User: The target is a helix-turn-helix motif-containing protein from Leuconostoc: MEIVNRVQHYRKQANLTQEKLAQLAHVSRKTINSLEHGHYTPSLLLALQISKILNLDINVIFSIKE

The starting antibody Fv, with VH and VL each numbered sequentially, is: VH: EVQLVQSGAEVKKPGSSVKVSCKASGGSFSDSIFSWVRQAPGQGLEWMGGIFLPLDTANYAQKFQGRVTITADESTSTAYMELSSLRSEDTAVYYCARQALWYTENNEDSWGQGTLVTVSS VL: NFMLTQPHSVSESPGKTVTISCTRSSGSIGSFYVYWYQQRPGSAPTTVIYRGTNRPSGVPDRFSGSIDSSSNSASLTISGLKTEDEADYYCQSRGEAPATFVFGGGTKLTVL

Computed backbone of the complex, before any changes:
């Protein structure tokens, strides 16, 4: 069981670079890159910050894969 | 409670521009989306554009692209909308509307009182 | 771009329940927040539902919002209708980019 996400999709639709999203979320660009490639399970805080930055329900961006 | 107070009514000539202000009090200004919405007499609400303050990014309805500019000044908690090349069909009430990005009892959505802009020759 | 389609008018008696639909033409209704606004004659709009189903402070619990993915629509339901509920109601949703919005055409509610 793992988390899948659409962060890259919605980040690009908002015209954000990984660096800018990282700055707004108070994490490194490497963290955003790892998250987008599925190598990182975000903390609840990071997921909520991304939801706020993209103005989307957290469940639209993140879901559980069986 | 978040309150939005807009600048007063204006009478303009065709071809001129108008700039309407929307001063916010209460809530978190930077955690906001401000939209500008107009309503011609007897008509529905028409979204003109908005500014997403976390990204400082404005987006506009295609109908108004090139004629509308939406900005915000965080130091004064004021959003602005400027509409250029005015025509008689631009006569309408112009509203600012704020959507919160984090909801608390003290940080909720609100609408301004509206600003009548009359364009007459 | 997308459209939100609402019925032009609805009517119902005091004490009864009315439902106003808002159908999205493209993209999933469930992917983006839906808002509902009430506008009484001569007044500015007020928000009665935010983010699909939530009520602002001061909005009676007889107002409720819902999302139906199968019909790609949102609904505003007003139970226990009062004469003061007579107003125009608008739905709103966003597009792919933040702060990119569309309003429905509005629904005139008459309370007979």
């Amino acid at each position: 069981m793992e988390i899948v996400n659409r962060v890259q999709h919605y980040r690009k639709q908002a015209n954000l670079t990984q660096e800018k999203l990282a700055q707004l979320a108070h994490v490194s660009r490497k963290t955003i890159n790892s998250l987008e490639h599925g190598h990182y399970t975000p903390s609840l805080l990071l997921a909520l910050q991304i939801s706020k930055i993209l103005n989307l329900d957290i469940n639209v961006i993140f879901s559980i894969k069986e | 409670e978040v309150q939005l107070v807009q600048s007063g009514a204006e009478v303009k000539k065709p071809g001129s521009s108008v700039k309407v202000s929307c001063k916010a009090s209460g809530g978190s200004f930077s955690d906001s989306i401000f939209s500008w919405v107009r309503q011609a007499p007897g008509q529905g609400l028409e979204w003109m554009g908005g500014i997403f303050l976390p990204l400082d990014t404005a987006n506009y309805a295609q109908k108004f692209q090139g004629r509308v500019t939406i900005t915000a000044d965080e130091s004064t908690s004021t959003a602005y909308m400027e509409l250029s090349s005015l025509r008689s069909e631009d006569t309408a009430v112009y509203y600012c509307a704020r959507q919160a990005l984090w909801y608390t009892e003290n940080n909720e959505d609100s609408w301004g009182q509206g600003t009548l802009v009359t364009v007459s020759s | 771009n997308f459209m939100l389609t609402q019925p032009h008018s609805v009517s119902e008696s005091p004490g009864k329940t009315v439902t106003i639909s808002c159908t999205r033409s493209s993209g999933s209704i469930g992917s983006f927040y839906v808002y509902w606004y009430q506008q009484r004659p001569g007044s500015a709009p007020t928000t009665v539902i935010y983010r699909g189903t939530n009520r602002p402070s001061g909005v009676p619990d007889r107002f409720s919002g819902s999302i139906d993915s199968s019909s790609n629509s949102a609904s505003l339901t007003i139970s226990g209708l009062k004469t003061e509920d007579e107003a125009d109601y608008y739905c709103q949703s966003r597009g792919e980019a933040p702060a990119t919005f569309v309003f429905g055409g509005g629904t005139k509610l008459t309370v007979l």

All structures and outcomes here come from a prediction model rather than measurement, so real binding may differ.

What happens with VH F52Y and VL E96R?

Expert: This variant is a poorer predicted binder than the starting design, which stays as the reference. There, VH F52 rests against target I53 and N55, and VL E96 against target Q13. The variant adds a hydroxyl to one and reverses the charge of the other, but has no reliable pose to show which matters.

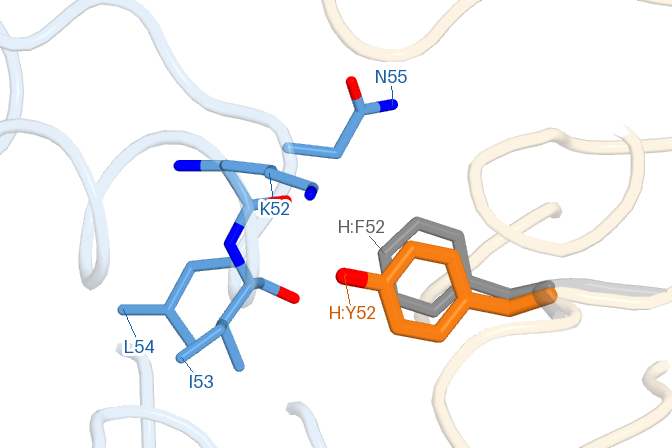
VH F52Y overlaid on the reference pose near target K52, I53, L54 and N55, with the old side chain gray, the new one orange and target residues blue. The close-ups each come from a single predicted structure, whose polar contacts are dashed; some don't hold up in repeat predictions, and the text doesn't count them.

User: What about VH I33L with VL Y33Q?

Expert: The pair is predicted to be damaging. VH I33 only grazes target N55, whereas VL Y33 lies against target L56 and D57 and hydrogen-bonds to the D57 backbone. Losing that tyrosine is the likelier cause, though the model cannot place the variant with confidence.

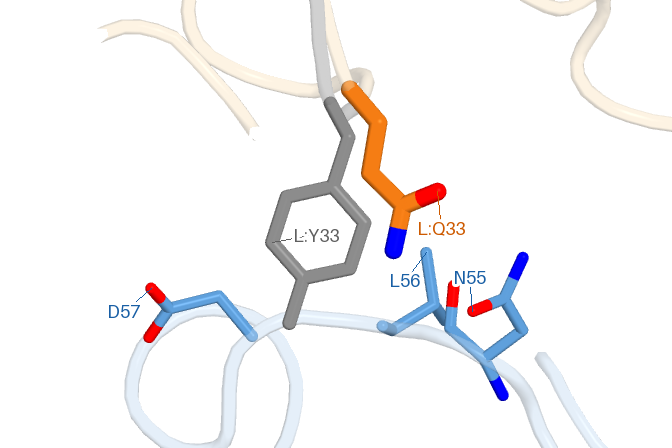
VL Y33Q overlaid on the reference pose, beside target N55, L56 and D57.

User: And VL Y33L with VL A97Y?

Expert: This variant is less likely to bind, by the model. Leucine is hydrophobic but lacks the ring and hydroxyl of VL Y33, while A97Y adds bulk where alanine just brushes target Q13. The new pose is uncertain, and either substitution could be responsible.

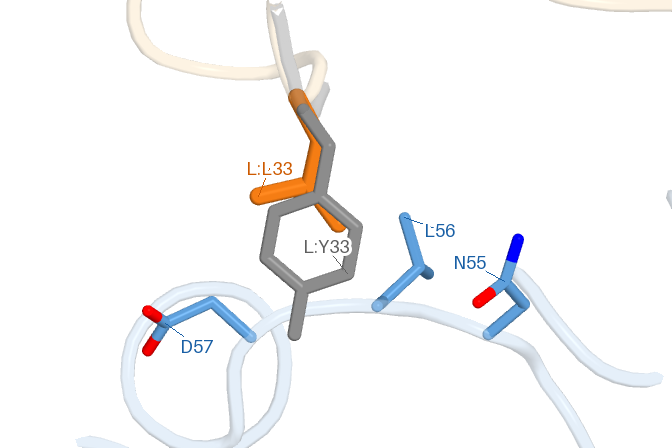
VL Y33L laid onto the reference pose, with target N55, L56 and D57.

User: How do VL F32W and VL Y33G fare together?

Expert: They are predicted to destabilize the complex. Both original rings sit against target L56. Glycine removes one side chain entirely, and a larger ring next door apparently does not compensate, although no dependable pose emerges.

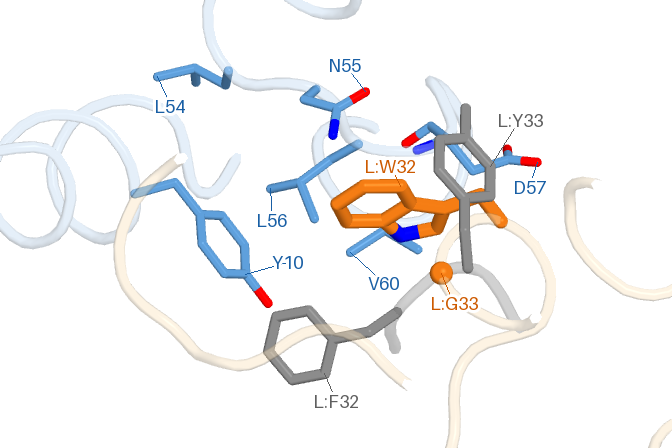
VL F32W and Y33G on the reference pose, among target Y10, L54, N55, L56, D57 and V60.

User: What do VH D31S and VL Y33F do?

Expert: They give a poorer predicted binder. Serine cannot keep the salt bridge from VH D31 to target K52, and phenylalanine retains the ring of VL Y33 without its hydrogen-bonding hydroxyl. Either loss could matter, and the variant's own contacts are unresolved.

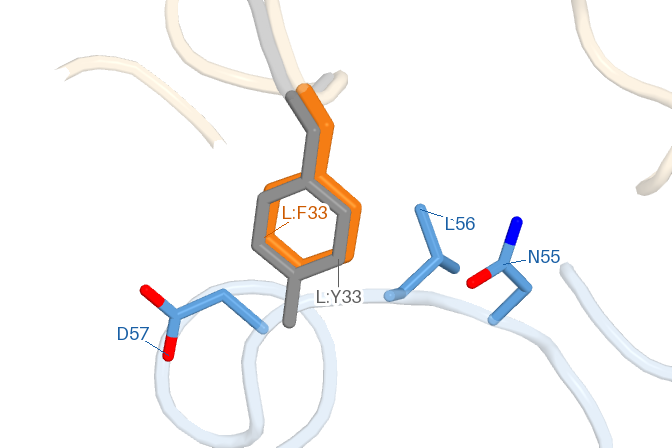
VL Y33F beside target N55, L56 and D57.

User: What about VL R51T alone?

Expert: It is predicted to be damaging. VL R51, in CDR-L2, hydrogen-bonds to target N55. Threonine is probably too short to reach that loop residue, though the model finds no convincing arrangement for this variant.

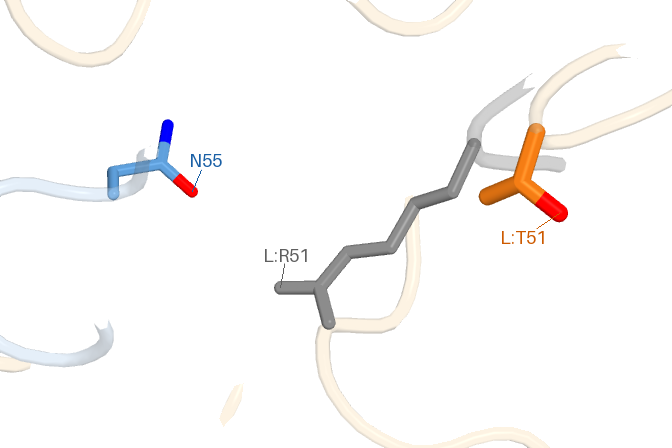
VL R51T with target N55.

User: And VL S31M with VL P98W?

Expert: By the model, binding becomes less likely. VL S31 lightly touches target L56 and V60, and VL P98 sits against A14 on a target helix. Both replacements are much larger and may crowd the interface, but the pose is too uncertain to tell.

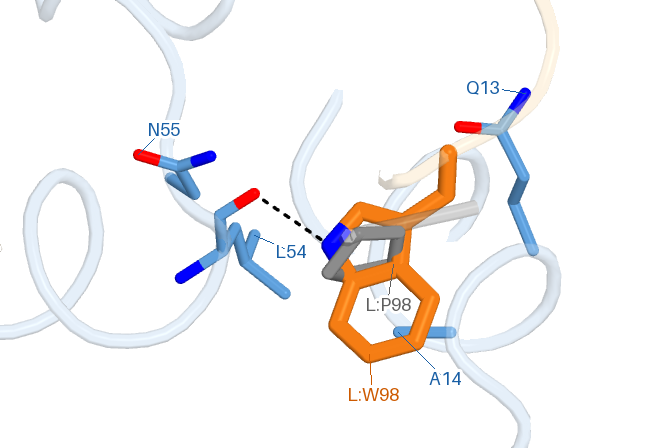
VL P98W near target Q13, A14, L54 and N55.

User: What comes of VH I33L with VH L55I?

Expert: This variant is a better predicted binder and becomes the reference. VH L33 grazes target N55 just as isoleucine does. In CDR-H2, VH I55 keeps the contact with target L16 and also reaches target L24. Its different branching may fit this hydrophobic patch better, although neither substitution is tested alone.

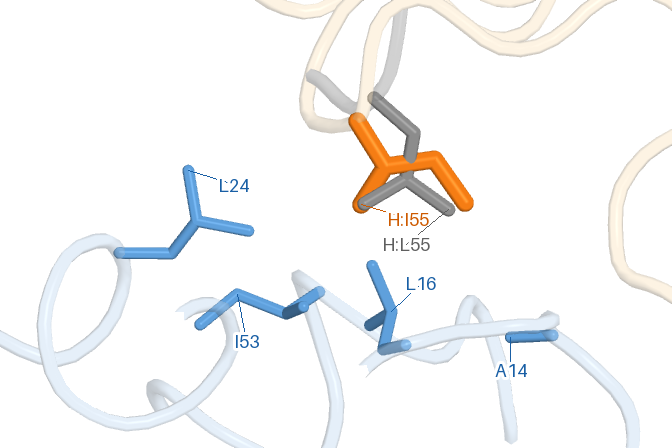
VH L55I among target A14, L16, L24 and I53.

User: From there, what about VH W102Y and VL E96F?

Expert: They are predicted to destabilize the complex greatly. In the reference, VH W102 lies against target K52, while VL E96 contacts target Q13 and hydrogen-bonds to target H9. Tyrosine offers the lysine a smaller ring, and phenylalanine's side chain cannot form that hydrogen bond. Both are plausible costs, but there is no trustworthy pose to check.

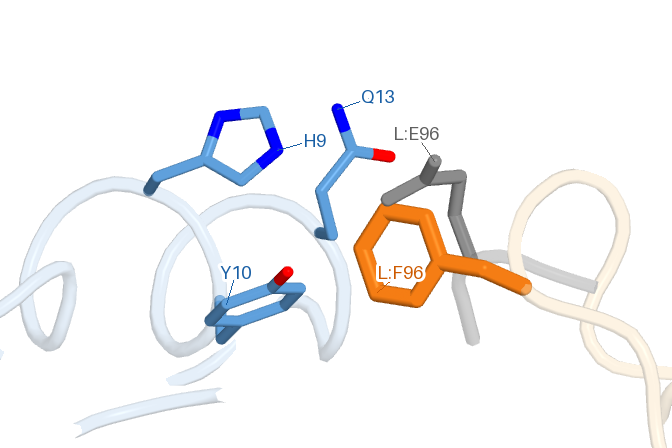
VL E96F near target H9, Y10 and Q13.

User: How about VL Y33N with VL A97T?

Expert: The result is a far poorer predicted binder. Asparagine can hydrogen-bond but lacks tyrosine's reach and broad surface against target L56 and D57. Since VL A97 hardly meets target Q13, the tyrosine is the stronger suspect, though the variant cannot be placed reliably.

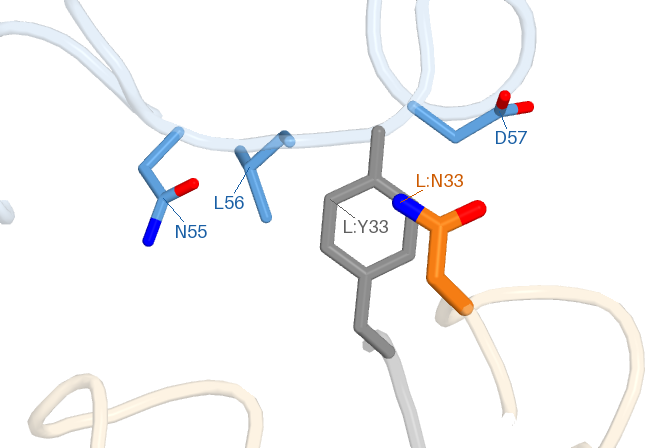
VL Y33N beside target N55, L56 and D57.

User: What does VH P54L do?

Expert: It is predicted to be strongly advantageous, and this variant becomes the reference. Proline only skims target L24, whereas leucine settles against target K52 and I53. Elsewhere, VL Y33 gains contact with target N55 and a hydrogen bond to the target L56 backbone, and VL R51 recovers the bond to target N55 seen in the starting design. The longer hydrophobic side chain, perhaps helped by a loop freed from proline's constraint, seems to seat the whole Fv better.

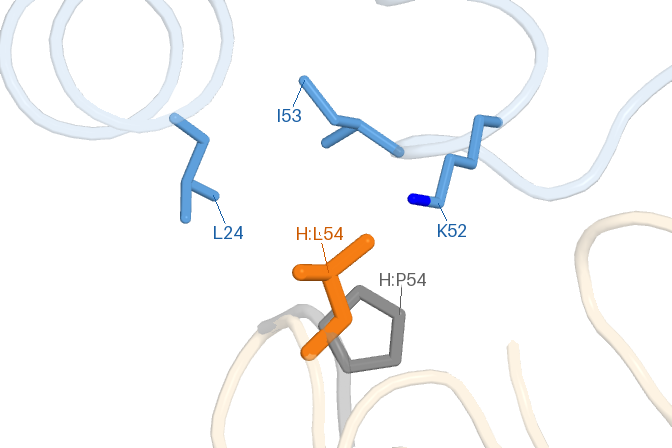
VH P54L with target L24, K52 and I53.

User: And VH F52Q?

Expert: It is predicted to be tolerated, with about the same outcome, so the reference keeps phenylalanine. The ring's contacts with target I53 and N55 give way to a hydrogen bond to the I53 backbone. VH L101 also loses contact with target K52, and VL E96 its bond to target H9. The new hydrogen bond may roughly offset these losses.

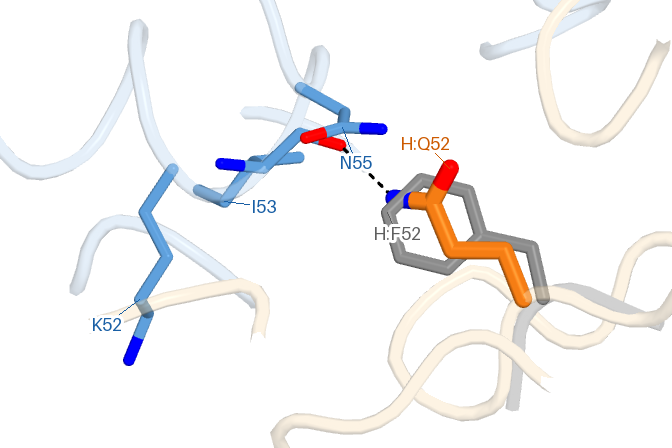
VH F52Q near target K52, I53 and N55.

User: What happens with VH D31A and VH L33G?

Expert: This variant is much less likely to bind, by the model. The salt bridge from VH D31 to target K52 disappears, and neither new residue keeps a consistent contact. Neighbours shift too: VH F52 and L54 leave target I53 as VH I55 meets it, and VH Y103 replaces VH L101 against target K52. Losing both charge and bulk in CDR-H1 may unsettle the adjacent loops.

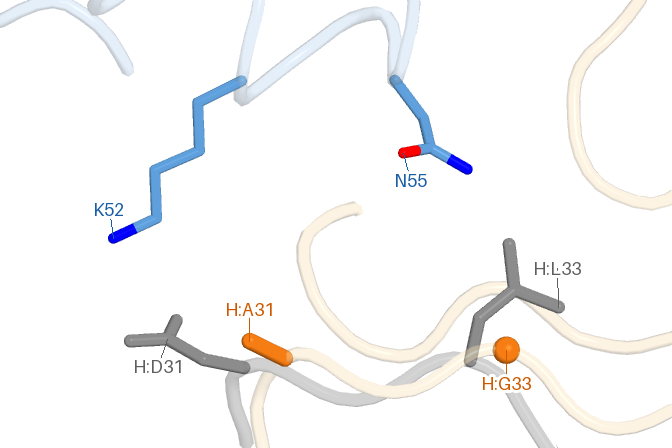
VH D31A and L33G with target K52 and N55.

User: And VH D31N with VH L33H?

Expert: That pair is predicted to be damaging. VH N31 hydrogen-bonds to target K52 but, being neutral, cannot form the salt bridge, and VH H33 loses leucine's light touch on target N55. This suggests that the charge at VH 31 matters, though a cost at VH 33 cannot be excluded.

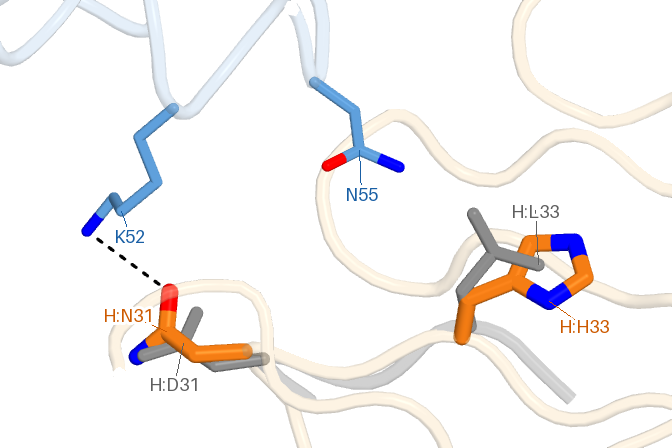
VH D31N and L33H with target K52 and N55.

User: How do VL E96D and VL P98V fare?

Expert: They make a poorer predicted binder. The shorter VL D96 loses the hydrogen bond to target H9 and scarcely reaches target Q13, while VL V98 still meets target A14. VL Y33 also loses its contact with target N55 and its bond to the target L56 backbone, so changes in CDR-L3 may carry over to CDR-L1.

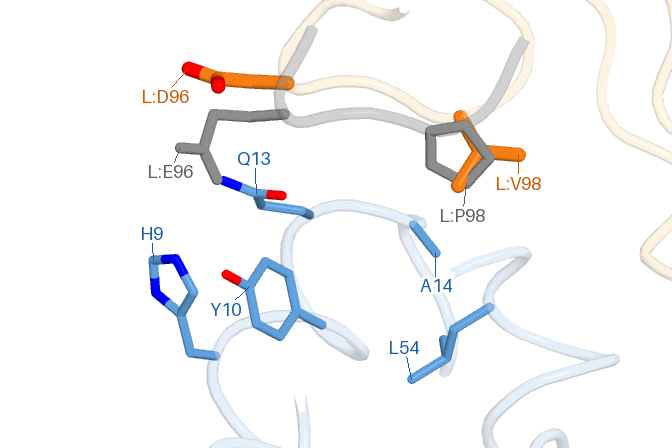
VL E96D and P98V near target H9, Y10, Q13, A14 and L54.

User: What about VL R94M?

Expert: It is predicted to destabilize the complex. VL R94 hydrogen-bonds to the backbone of target L54 and N55 and leans on target L56. Methionine merely rests against target N55, and VL E96 loses its bond to target H9. A long side chain without arginine's hydrogen-bond donors appears insufficient here.

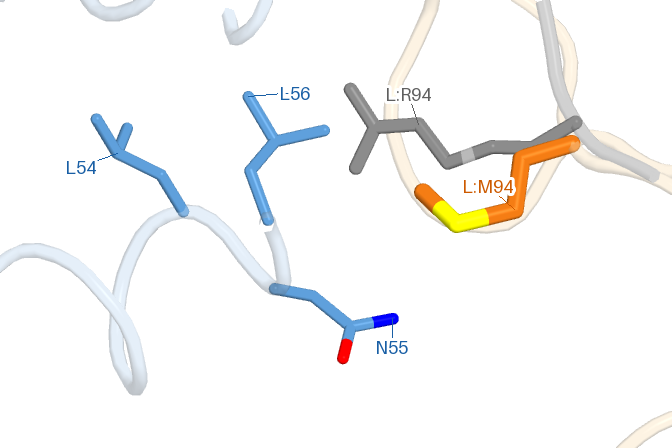
VL R94M beside target L54, N55 and L56.

User: And VL G30N with VL Y33D?

Expert: Together they are predicted to be severely damaging. VL N30 grazes target V60, as glycine does. VL D33 makes no lasting contact, giving up tyrosine's fit along target N55, L56 and D57 and its backbone hydrogen bonds. That loss probably dominates, and a negative charge near target D57 may add repulsion.

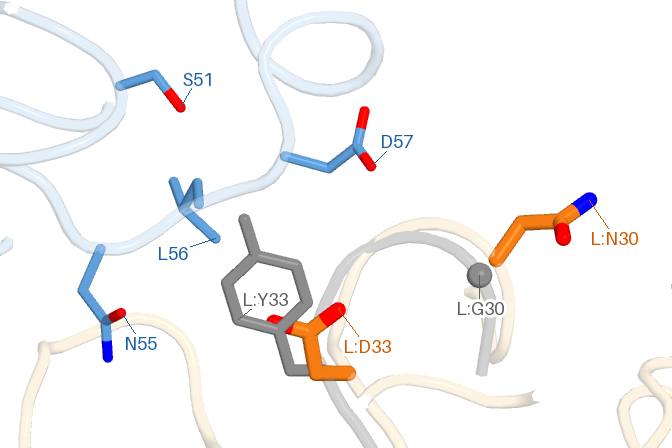
VL Y33D and G30N with target S51, N55, L56 and D57.

User: What do VH F52H and VL E96N do?

Expert: They yield a better predicted binder, which becomes the reference. VH H52 trades phenylalanine's contacts for a hydrogen bond to the target I53 backbone. VL N96 stays against target Q13 without bonding to target H9, and VL R94 loses contact with target L56. Glutamine at VH 52 bonds to the same backbone with no gain, so the contacts do not fully explain the result, and neither substitution can take sole credit.

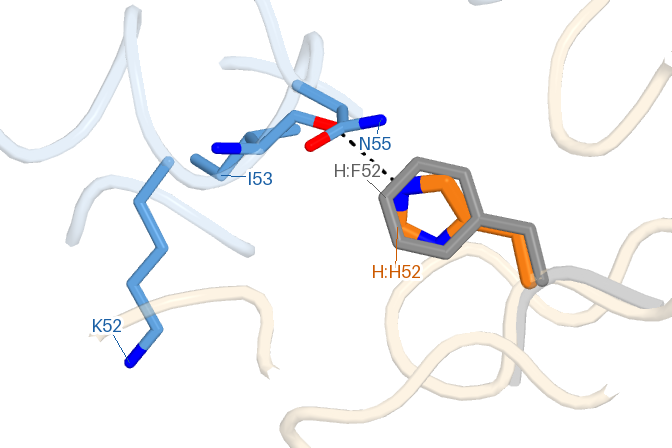
VH F52H near target K52, I53 and N55.

User: Which design is best overall?

Expert: The one carrying VH I33L, F52H, P54L and L55I with VL E96N. It is a far better predicted binder than the starting design, and its interface is modelled with confidence.

Its sequence is: VH: EVQLVQSGAEVKKPGSSVKVSCKASGGSFSDSLFSWVRQAPGQGLEWMGGIHLLIDTANYAQKFQGRVTITADESTSTAYMELSSLRSEDTAVYYCARQALWYTENNEDSWGQGTLVTVSS VL: NFMLTQPHSVSESPGKTVTISCTRSSGSIGSFYVYWYQQRPGSAPTTVIYRGTNRPSGVPDRFSGSIDSSSNSASLTISGLKTEDEADYYCQSRGNAPATFVFGGGTKLTVL

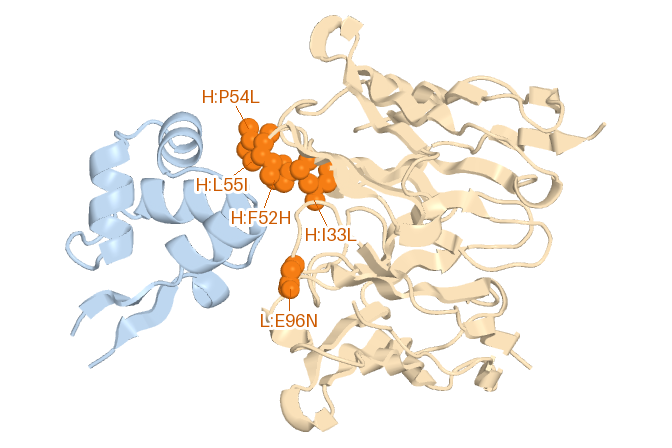
The whole final complex, with the target pale blue, the binder pale orange and side chains that differ from the start as orange spheres.

User: What does this target want from a binder?

Expert: The predictions favor hydrogen bonds to the target stretch from L54 to D57, largely to its backbone. Tyrosine at VL 33 supplies both a ring and a hydroxyl, and arginines at VL 51 and 94 supply long-reaching donors. Replacing either arginine alone is unfavorable, as is every variant lacking the tyrosine, although each of those carries a second substitution.

Around target K52, the model favors aspartate at VH 31 for the charge and tryptophan at VH 102 for a broad surface, both inferred from paired substitutions. The hydrophobic patch of target L16, L24 and I53 suits branched aliphatic side chains at VH 54 and 55, with leucine at 54 the clearest single gain. VH 52 can be polar if it bonds to the target I53 backbone, and VL 96 can be a neutral amide against target Q13.

The predictions argue against stripping charge and bulk from CDR-H1, placing large side chains at VL 96 to 98 opposite target Q13 and A14, and, most consistently, giving up VL Y33.